Side-chain edits in a helical minibinder against a cyclic nucleotide-binding domain

The starting design was an 84-residue minibinder that laid its first and third helices against a largely helical surface of its target, a cyclic nucleotide-binding domain-containing protein from unclassified Chloroflexota. All structures and binding effects described here were predicted by computation, and none was measured experimentally.

Target sequence: MPLSTIERVLFLTAAELFSQIASEDLVPVALVAQEVYFNAGETLIRQGDPGDCLYVIVDGEASINIRGVGAVATRTAKSTIGEMGILSRQPRSADCVALTDLTVLKIDRDDFWELLAEKPPLALGVIKALSQRLDEAVANLQRLSPKAGSR

Starting design: MSKKKKSDEDELRSLFWLMIVSERLRDFLDEVENDPNPEELKEEMIALLEEVKKKITDDSESQDIKDIIALLKVLLEAARKRSN

Computed backbone of the complex, before any changes:
């Protein structure tokens, strides 16, 4: 059974990038999202390919693999894959391979940027989410600084 | 003076600028919600992001942060051009 728009919004709210966006402002995102299915063993993202979408896992599990390193993480329902790929065209940093049969919501970068241009509350919410990510990154640098770590 | 000690000083300077931009961005986001025409605030924030990008160290540990700063600048520039 296809996901309803309400169900799509609920899955989208679990994504960190969308965490600062009101549910009603996520409706346009839910409407452009594509429900996509992968069989176990299929590849969603290949390391080195340009970023062109993000996925939100609805059901199933996927493995994040780095060439030369191996499996580094597992993603499950309400996890995102390739979140930064919706904002930039940076090369994918890892492979993503379905561990089980997998259902995802796929949001194309071009569709999302069109919404950002037309929906100021969406753009503001994305900026808020990135601001929080920056705060966390700065806090981590403070903890790792040798001079900040002394009593 | 060794390059390792200068690199430590560069890292602390980078952290200081990052803390400034992080605090200013939080203030900006609060101010924008209460300002019906925030174009001047957007311009000031864009300029700060551009300056901080020049001031932070160019190493692998900072690359994610540099990417976030670049994206913030692009998003704000897009919002600026759509005002009015």
């Amino acid at each position: 059974m296809p996901l309803s728009t309400i169900e799509r919004v609920l899955f989208l709210t679990a994504a960190e990038l969308f965490s600062q966006i009101a549910s009603e402002d996520l409706v346009p995102v839910a409407l452009v999202a594509q429900e996509v299915y992968f069989n176990a063993g299929e590849t969603l993202i290949r390391q080195g390919d340009p970023g062109d979408c993000l996925y939100v896992i609805v059901d199933g599990e996927a493995s994040i693999n780095i060439r030369g390193v191996g499996a580094v993480a597992t993603r499950t329902a309400k996890s995102t894959i390739g979140e930064m790929g919706i904002l930039s065209r940076q090369p994918r940093s890892a492979d993503c391979v379905a561990l089980t049969d997998l259902t995802v919501l796929k949001i194309d970068r071009d569709d999302f940027w069109e919404l950002l241009a037309e929906k100021p509350p969406l753009a503001l919410g994305v900026i808020k989410a990135l601001s929080q990510r920056l705060d966390e990154a700065v806090a981590n640098l403070q903890r790792l600084s040798p001079k900040a770590g002394s009593r | 003076m060794s390059k390792k000690k200068k690199s430590d000083e560069d890292e602390l300077r980078s952290l200081f600028w990052l803390m400034i931009v992080s605090e200013r961005l939080r203030d900006f986001l609060d101010e924008v919600e209460n300002d019906p025409n925030p174009e001047e605030l957007k311009e000031e924030m864009i300029a700060l992001l551009e300056e901080v990008k020049k001031k932070i160290t160019d190493d692998s540990e900072s690359q994610d942060i540099k990417d976030i700063i670049a994206l913030l600048k692009v998003l704000l520039e897009a919002a600026r051009k759509r005002s009015n």

Binder helix 1 followed the target from K128 to K147, with S22 and R26 engaging target D135. Helix 3 set I68, L71, L72, V74 and L75 against a hydrophobic patch that included target L87, W113, I127 and L130. Each mutant carried one binder edit and was compared with the current lead, initially this design.

The first mutant, D64N, removed the charge from a helix 3 aspartate with no persistent target contact. Predicted binding was essentially unchanged. The asparagine found no partner either.

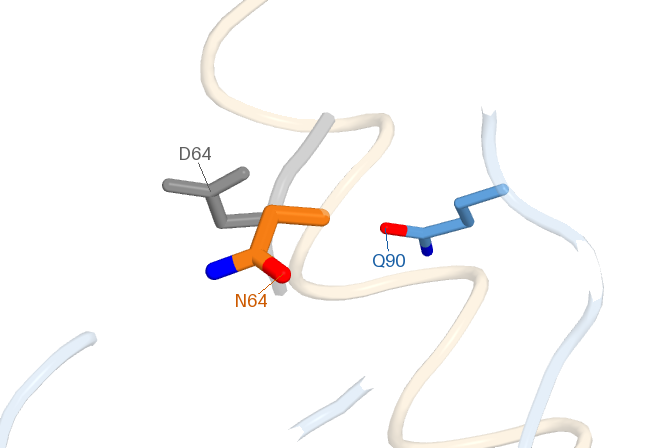
D64N near target Q90, with the old side chain in gray, the new one in orange and target residues in blue. The close-ups each come from a single predicted structure, whose polar contacts are dashed; the description keeps to bonds found in a majority of the models.

I68A shortened an isoleucine that rested against target L130 and R133. The predicted effect was strongly negative. The mutant could not be placed reliably on the target, probably because a methyl group left too much hydrophobic space unfilled.

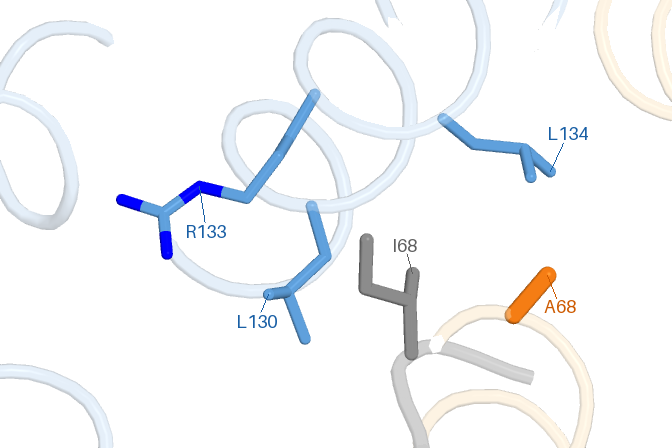
I68A laid onto the earlier pose, with target L130, R133 and L134.

V32R replaced a helix 1 valine that grazed target L124. This was computed to be highly unfavorable, and no dependable binding mode emerged. A long, charged side chain may be hard to accommodate beside that leucine.

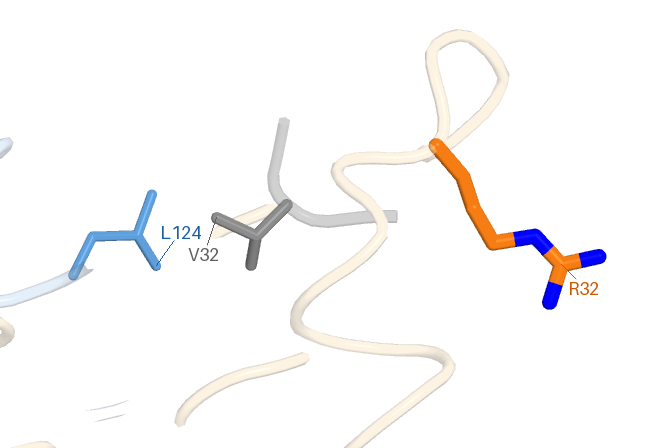
V32R laid onto the earlier pose, with target L124.

L72H put histidine in place of a leucine lying against target I127 and L130. The mutant was a far poorer predicted binder, with an uncertain placement. A polar ring presumably suited these aliphatic neighbors badly.

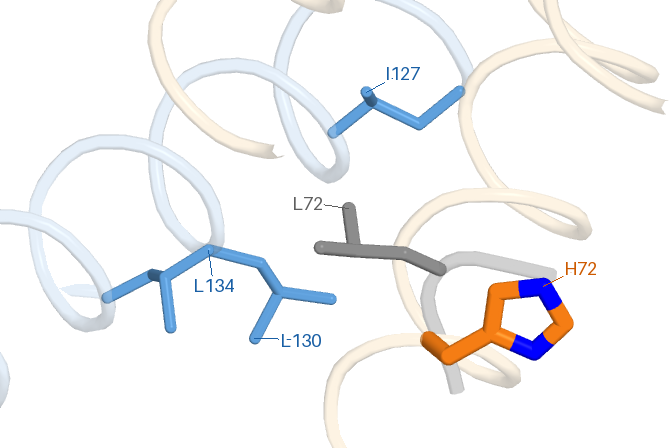
L72H laid onto the earlier pose, with target I127, L130 and L134.

I68V trimmed a single carbon from the isoleucine touching target L130 and R133. It was predicted to impair binding severely, again leaving the complex ill defined. Together with the alanine result, this suggested that the site required the full reach of isoleucine as well as hydrophobicity.

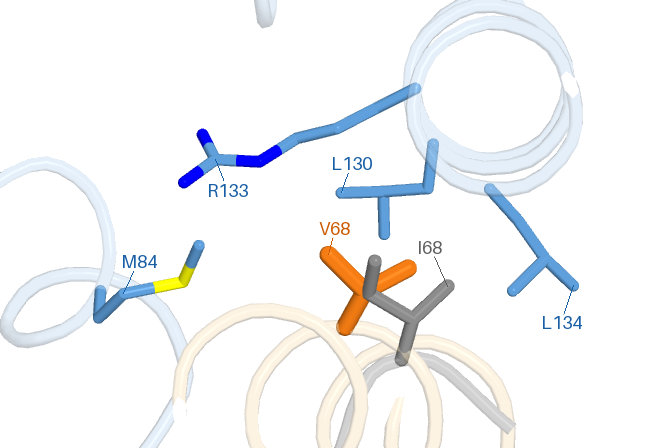
I68V with target M84, L130, R133 and L134.

R82Y exchanged an arginine that touched target A117 and hydrogen-bonded to its backbone. The predicted effect was neutral. Tyrosine leaned on target P120 instead, perhaps a comparable trade, while binder L12 lost contact with target K147.

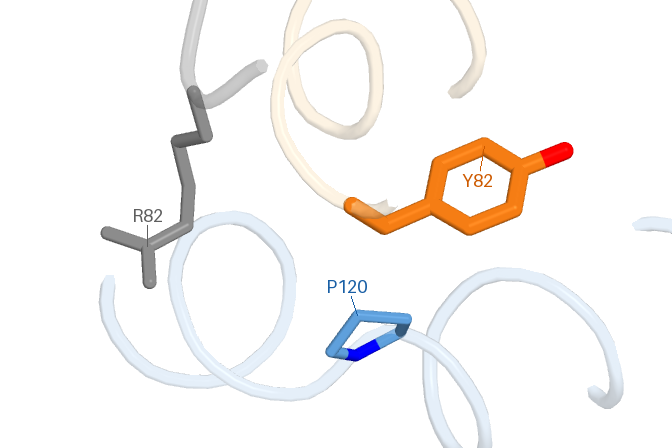
R82Y with target P120, the old binder laid onto the new pose.

L72Y introduced tyrosine at the leucine contacting target I127 and L130. It was predicted to diminish binding sharply, and no convincing arrangement was found. Like histidine, tyrosine has a rigid ring with a polar group, which probably fitted poorly in a space suited to leucine.

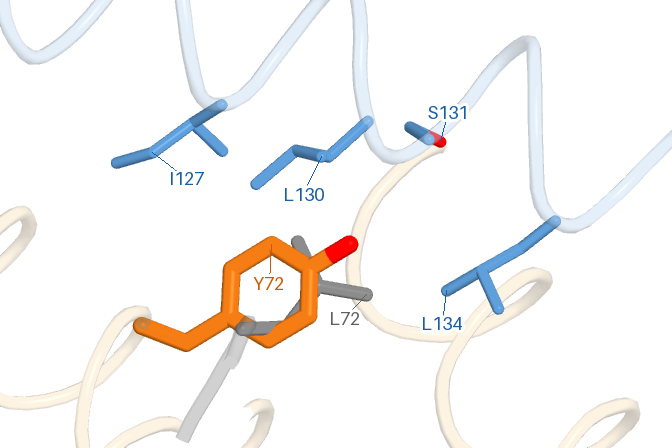
L72Y with target I127, L130, S131 and L134.

M19Q altered a helix 1 methionine lying against target Q142. The edit was predicted to improve binding, and the mutant became the current lead. Glutamine only brushed Q142, but binder L15 gained target L141 and binder L18 gained target V138, while binder D67 lost its hydrogen bond to target Q90. The benefit may have come from helix 1 settling more closely onto nonpolar neighbors.

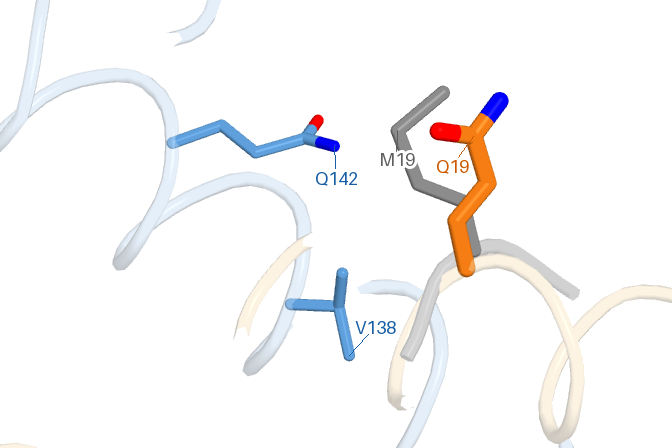
M19Q with target V138 and Q142.

D67S changed an aspartate that now only skimmed target Q90. It made little difference to predicted binding. Serine kept the same marginal contact, suggesting that the charge contributed little here.

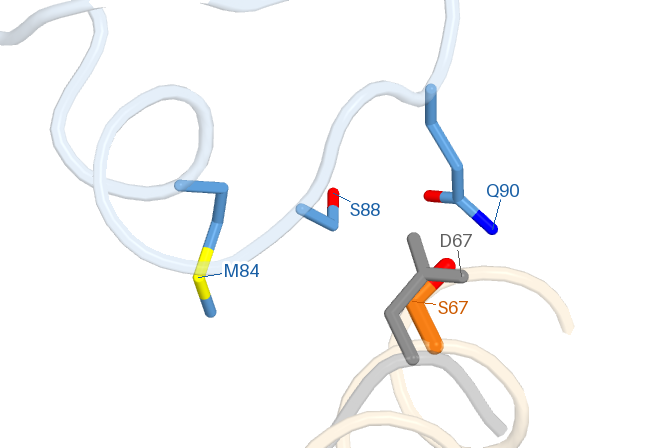
D67S with target M84, S88 and Q90.

K66E reversed the charge of a helix 3 lysine with no lasting target contact. The predicted effect was positive, and the edit was carried forward. Glutamate scarcely reached target S88, but the binder shifted. Its D64 formed a salt bridge with target R133, D67 bonded to the backbone of target G85, and E61 met target A137. Meanwhile, binder L18, I65 and I68 left target V138, A137 and R133, respectively. The gain probably reflected this repositioning more than any direct contact.

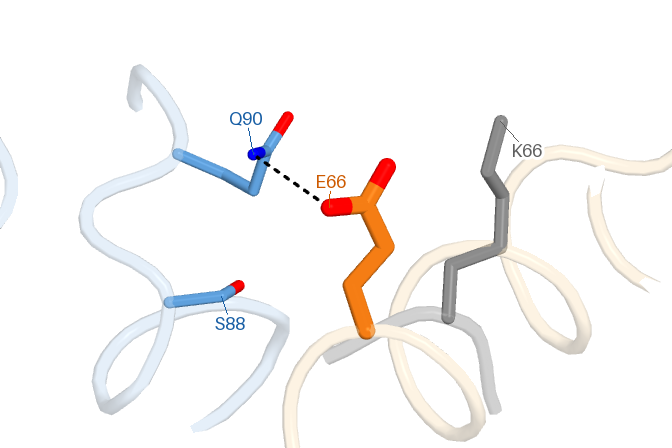
K66E with target S88 and Q90, the old binder laid onto the new pose.

D64K reversed the charge of the aspartate now paired with target R133. The edit was computed to be about neutral and was not retained. Lysine lay along target R133 and L134, and binder L12 and L71 gained target K147 and W113. These contacts may have offset the loss of the salt bridge and of the contacts from binder E61 and D67 to target A137 and G85.

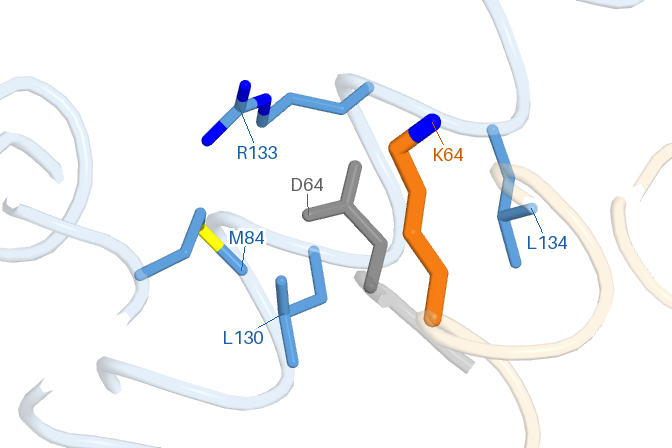
D64K with target M84, L130, R133 and L134.

E11Q neutralized a helix 1 glutamate that had no regular target partner. Predicted binding stayed level. Glutamine was equally unengaged, although binder D67 acquired a hydrogen bond to the backbone of target I86.

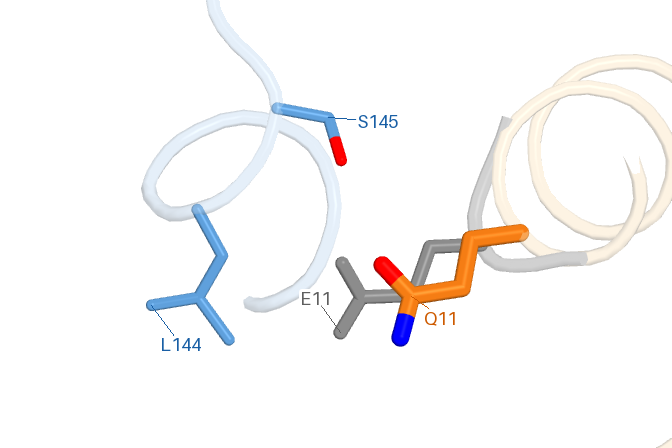
E11Q near target L144 and S145.

L71I moved the branch point of a leucine nestled among target L87, L116, A123, V126 and I127. The mutant was a better predicted binder and became the current lead. Isoleucine kept A123, V126 and I127, gave up L87 and L116, and reached W113. Binder I68 also gained target I127 and binder Q63 hydrogen-bonded to target Q90, while D67 lost its bonds to the target backbone at G85 and S88. Since size and hydrophobicity were conserved, shape was the likely cause.

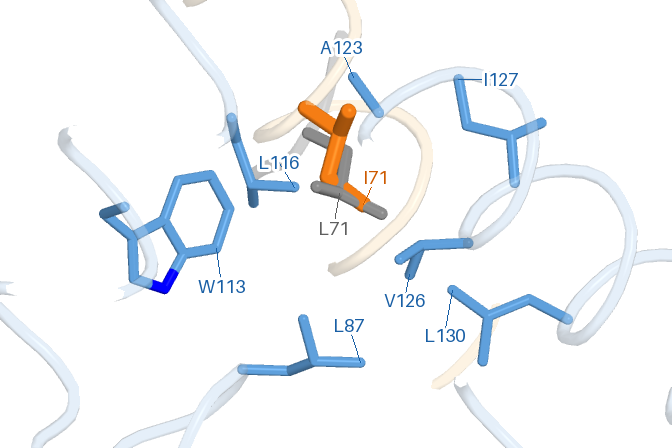
L71I with target L87, W113, L116, A123, V126, I127 and L130.

S22H enlarged a serine that hydrogen-bonded to target D135. This was computed to be unfavorable. Histidine preserved the bond and pressed against D135, but the salt bridge from binder R26 to that aspartate disappeared, as did the contact between binder I65 and target L134. The ring may have crowded out the arginine, a cost that new contacts from binder L18 and L29 to target V138 and L124 apparently did not repay.

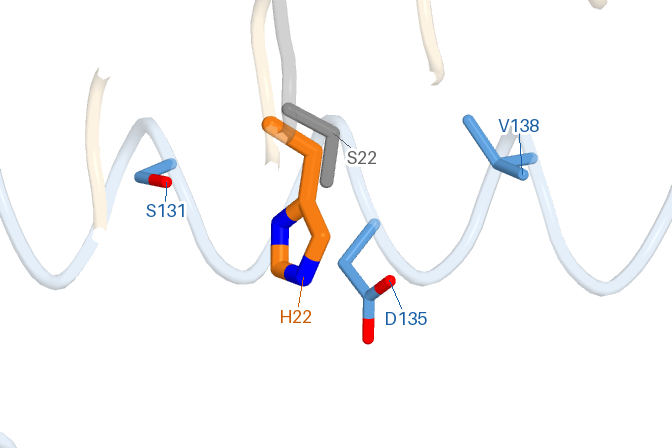
S22H with target S131, D135 and V138.

E11A truncated the glutamate, which by now lay against target L141. The mutant was neither a better nor a poorer predicted binder. Alanine retained only a glancing contact, and binder I71 picked up target L116. Position 11 thus appeared to contribute little.

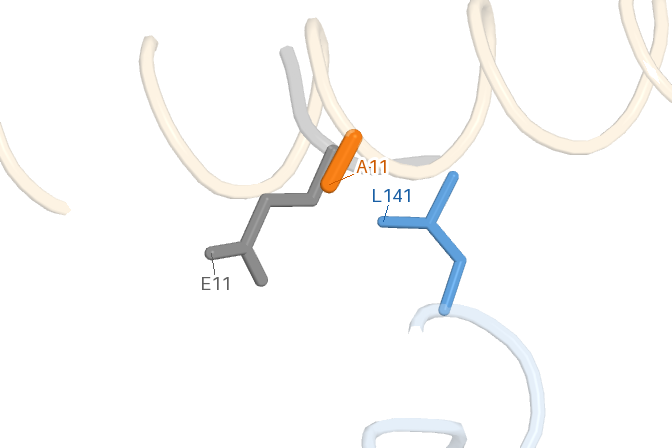
E11A with target L141.

L29Q placed a polar side chain where leucine rested on target K128. The predicted effect was negligible. Glutamine held the same contact, plausibly because either residue can lie along a lysine's hydrocarbon stem.

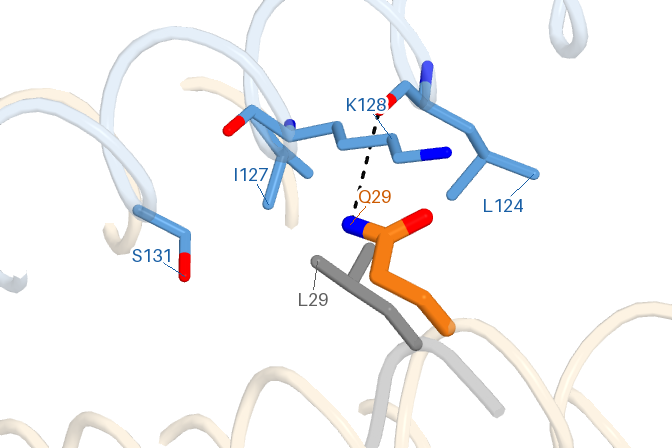
L29Q with target L124, I127, K128 and S131.

E61D shortened a glutamate touching target A137. Binding was predicted to remain much the same. Aspartate touched target L134 instead, apparently an even exchange with the charge preserved.

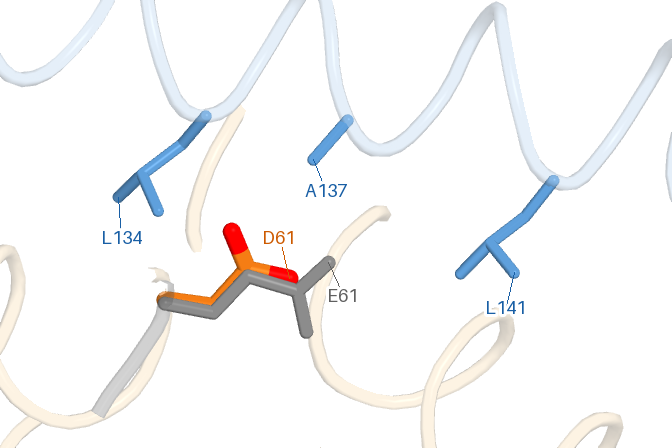
E61D with target L134, A137 and L141.

A70R lengthened a helix 3 alanine that sat against target W113. It was predicted to boost binding and joined the current lead. Arginine kept the tryptophan contact and hydrogen-bonded to the backbone of target L87, while binder I71 gained target L116. These additions seemingly outweighed any repulsion from the nearby positive charge of target R109.

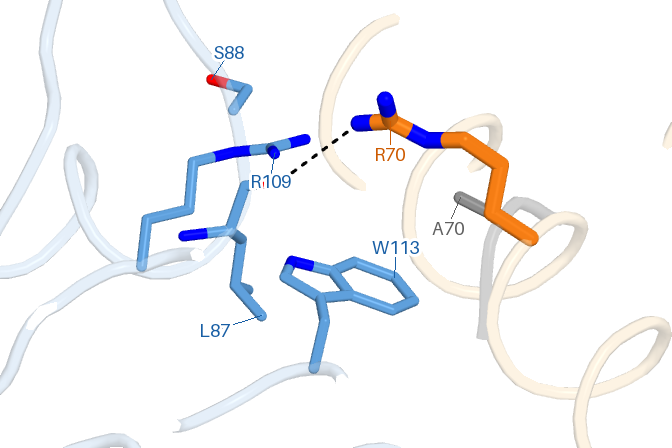
A70R with target L87, S88, R109 and W113.

D64N was then made in this new background, where the aspartate formed a salt bridge with target R133 and touched target L134. This time the edit was predicted to impair binding. Asparagine bonded to the backbone of target L130 instead, and binder I65 and I71 lost target L134 and L116. The same edit had been neutral when the position was unengaged, so the displaced interactions probably mattered. Charge alone may not explain it, since lysine, which lay along R133 and L134, had been tolerated in an earlier lead.

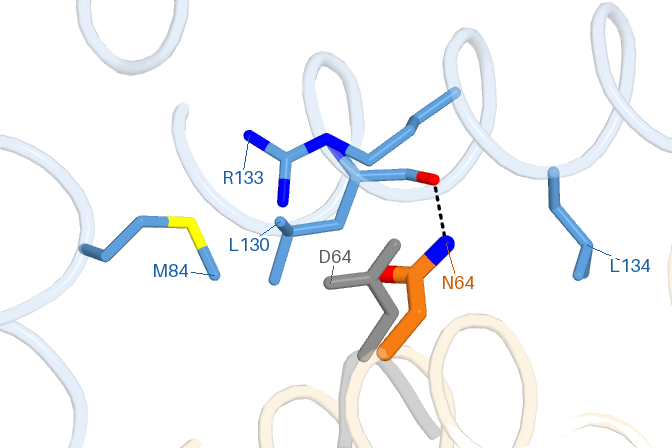
D64N with target M84, L130, R133 and L134.

The best design overall combined M19Q, K66E, A70R and L71I. It was a far better predicted binder than the starting design, and its interface was modelled with confidence.

Final design: MSKKKKSDEDELRSLFWLQIVSERLRDFLDEVENDPNPEELKEEMIALLEEVKKKITDDSESQDIEDIIRILKVLLEAARKRSN

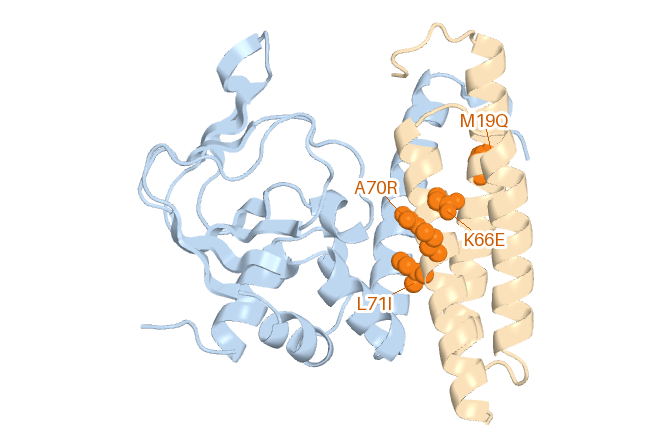
The final complex, with the target in pale blue, the binder in pale orange and side chains differing from the start as orange spheres.

Taken together, the predictions favored closely fitted aliphatic side chains on helix 3, facing the target's patch of W113, L116, A123, V126, I127 and L130. Isoleucine was preferred at binder positions 68 and 71, and leucine at 72, with V74 and L75 extending the contact toward target A117 and P120. Around this core they favored arginine at 70, reaching the backbone of target L87, glutamate at 66, and aspartate over asparagine at 64 once it faced target R133.

On helix 1, the preferred arrangement was a small serine at 22 sharing target D135 with R26, and glutamine at 19 near target V138, alongside L15 on the target's V138 and L141. Binder positions 11, 29, 61, 67 and 82 tolerated the replacements tried. The predictions argued against shortening I68, placing polar rings at 72, introducing arginine at 32 beside target L124, or crowding target D135 with a bulky residue at 22.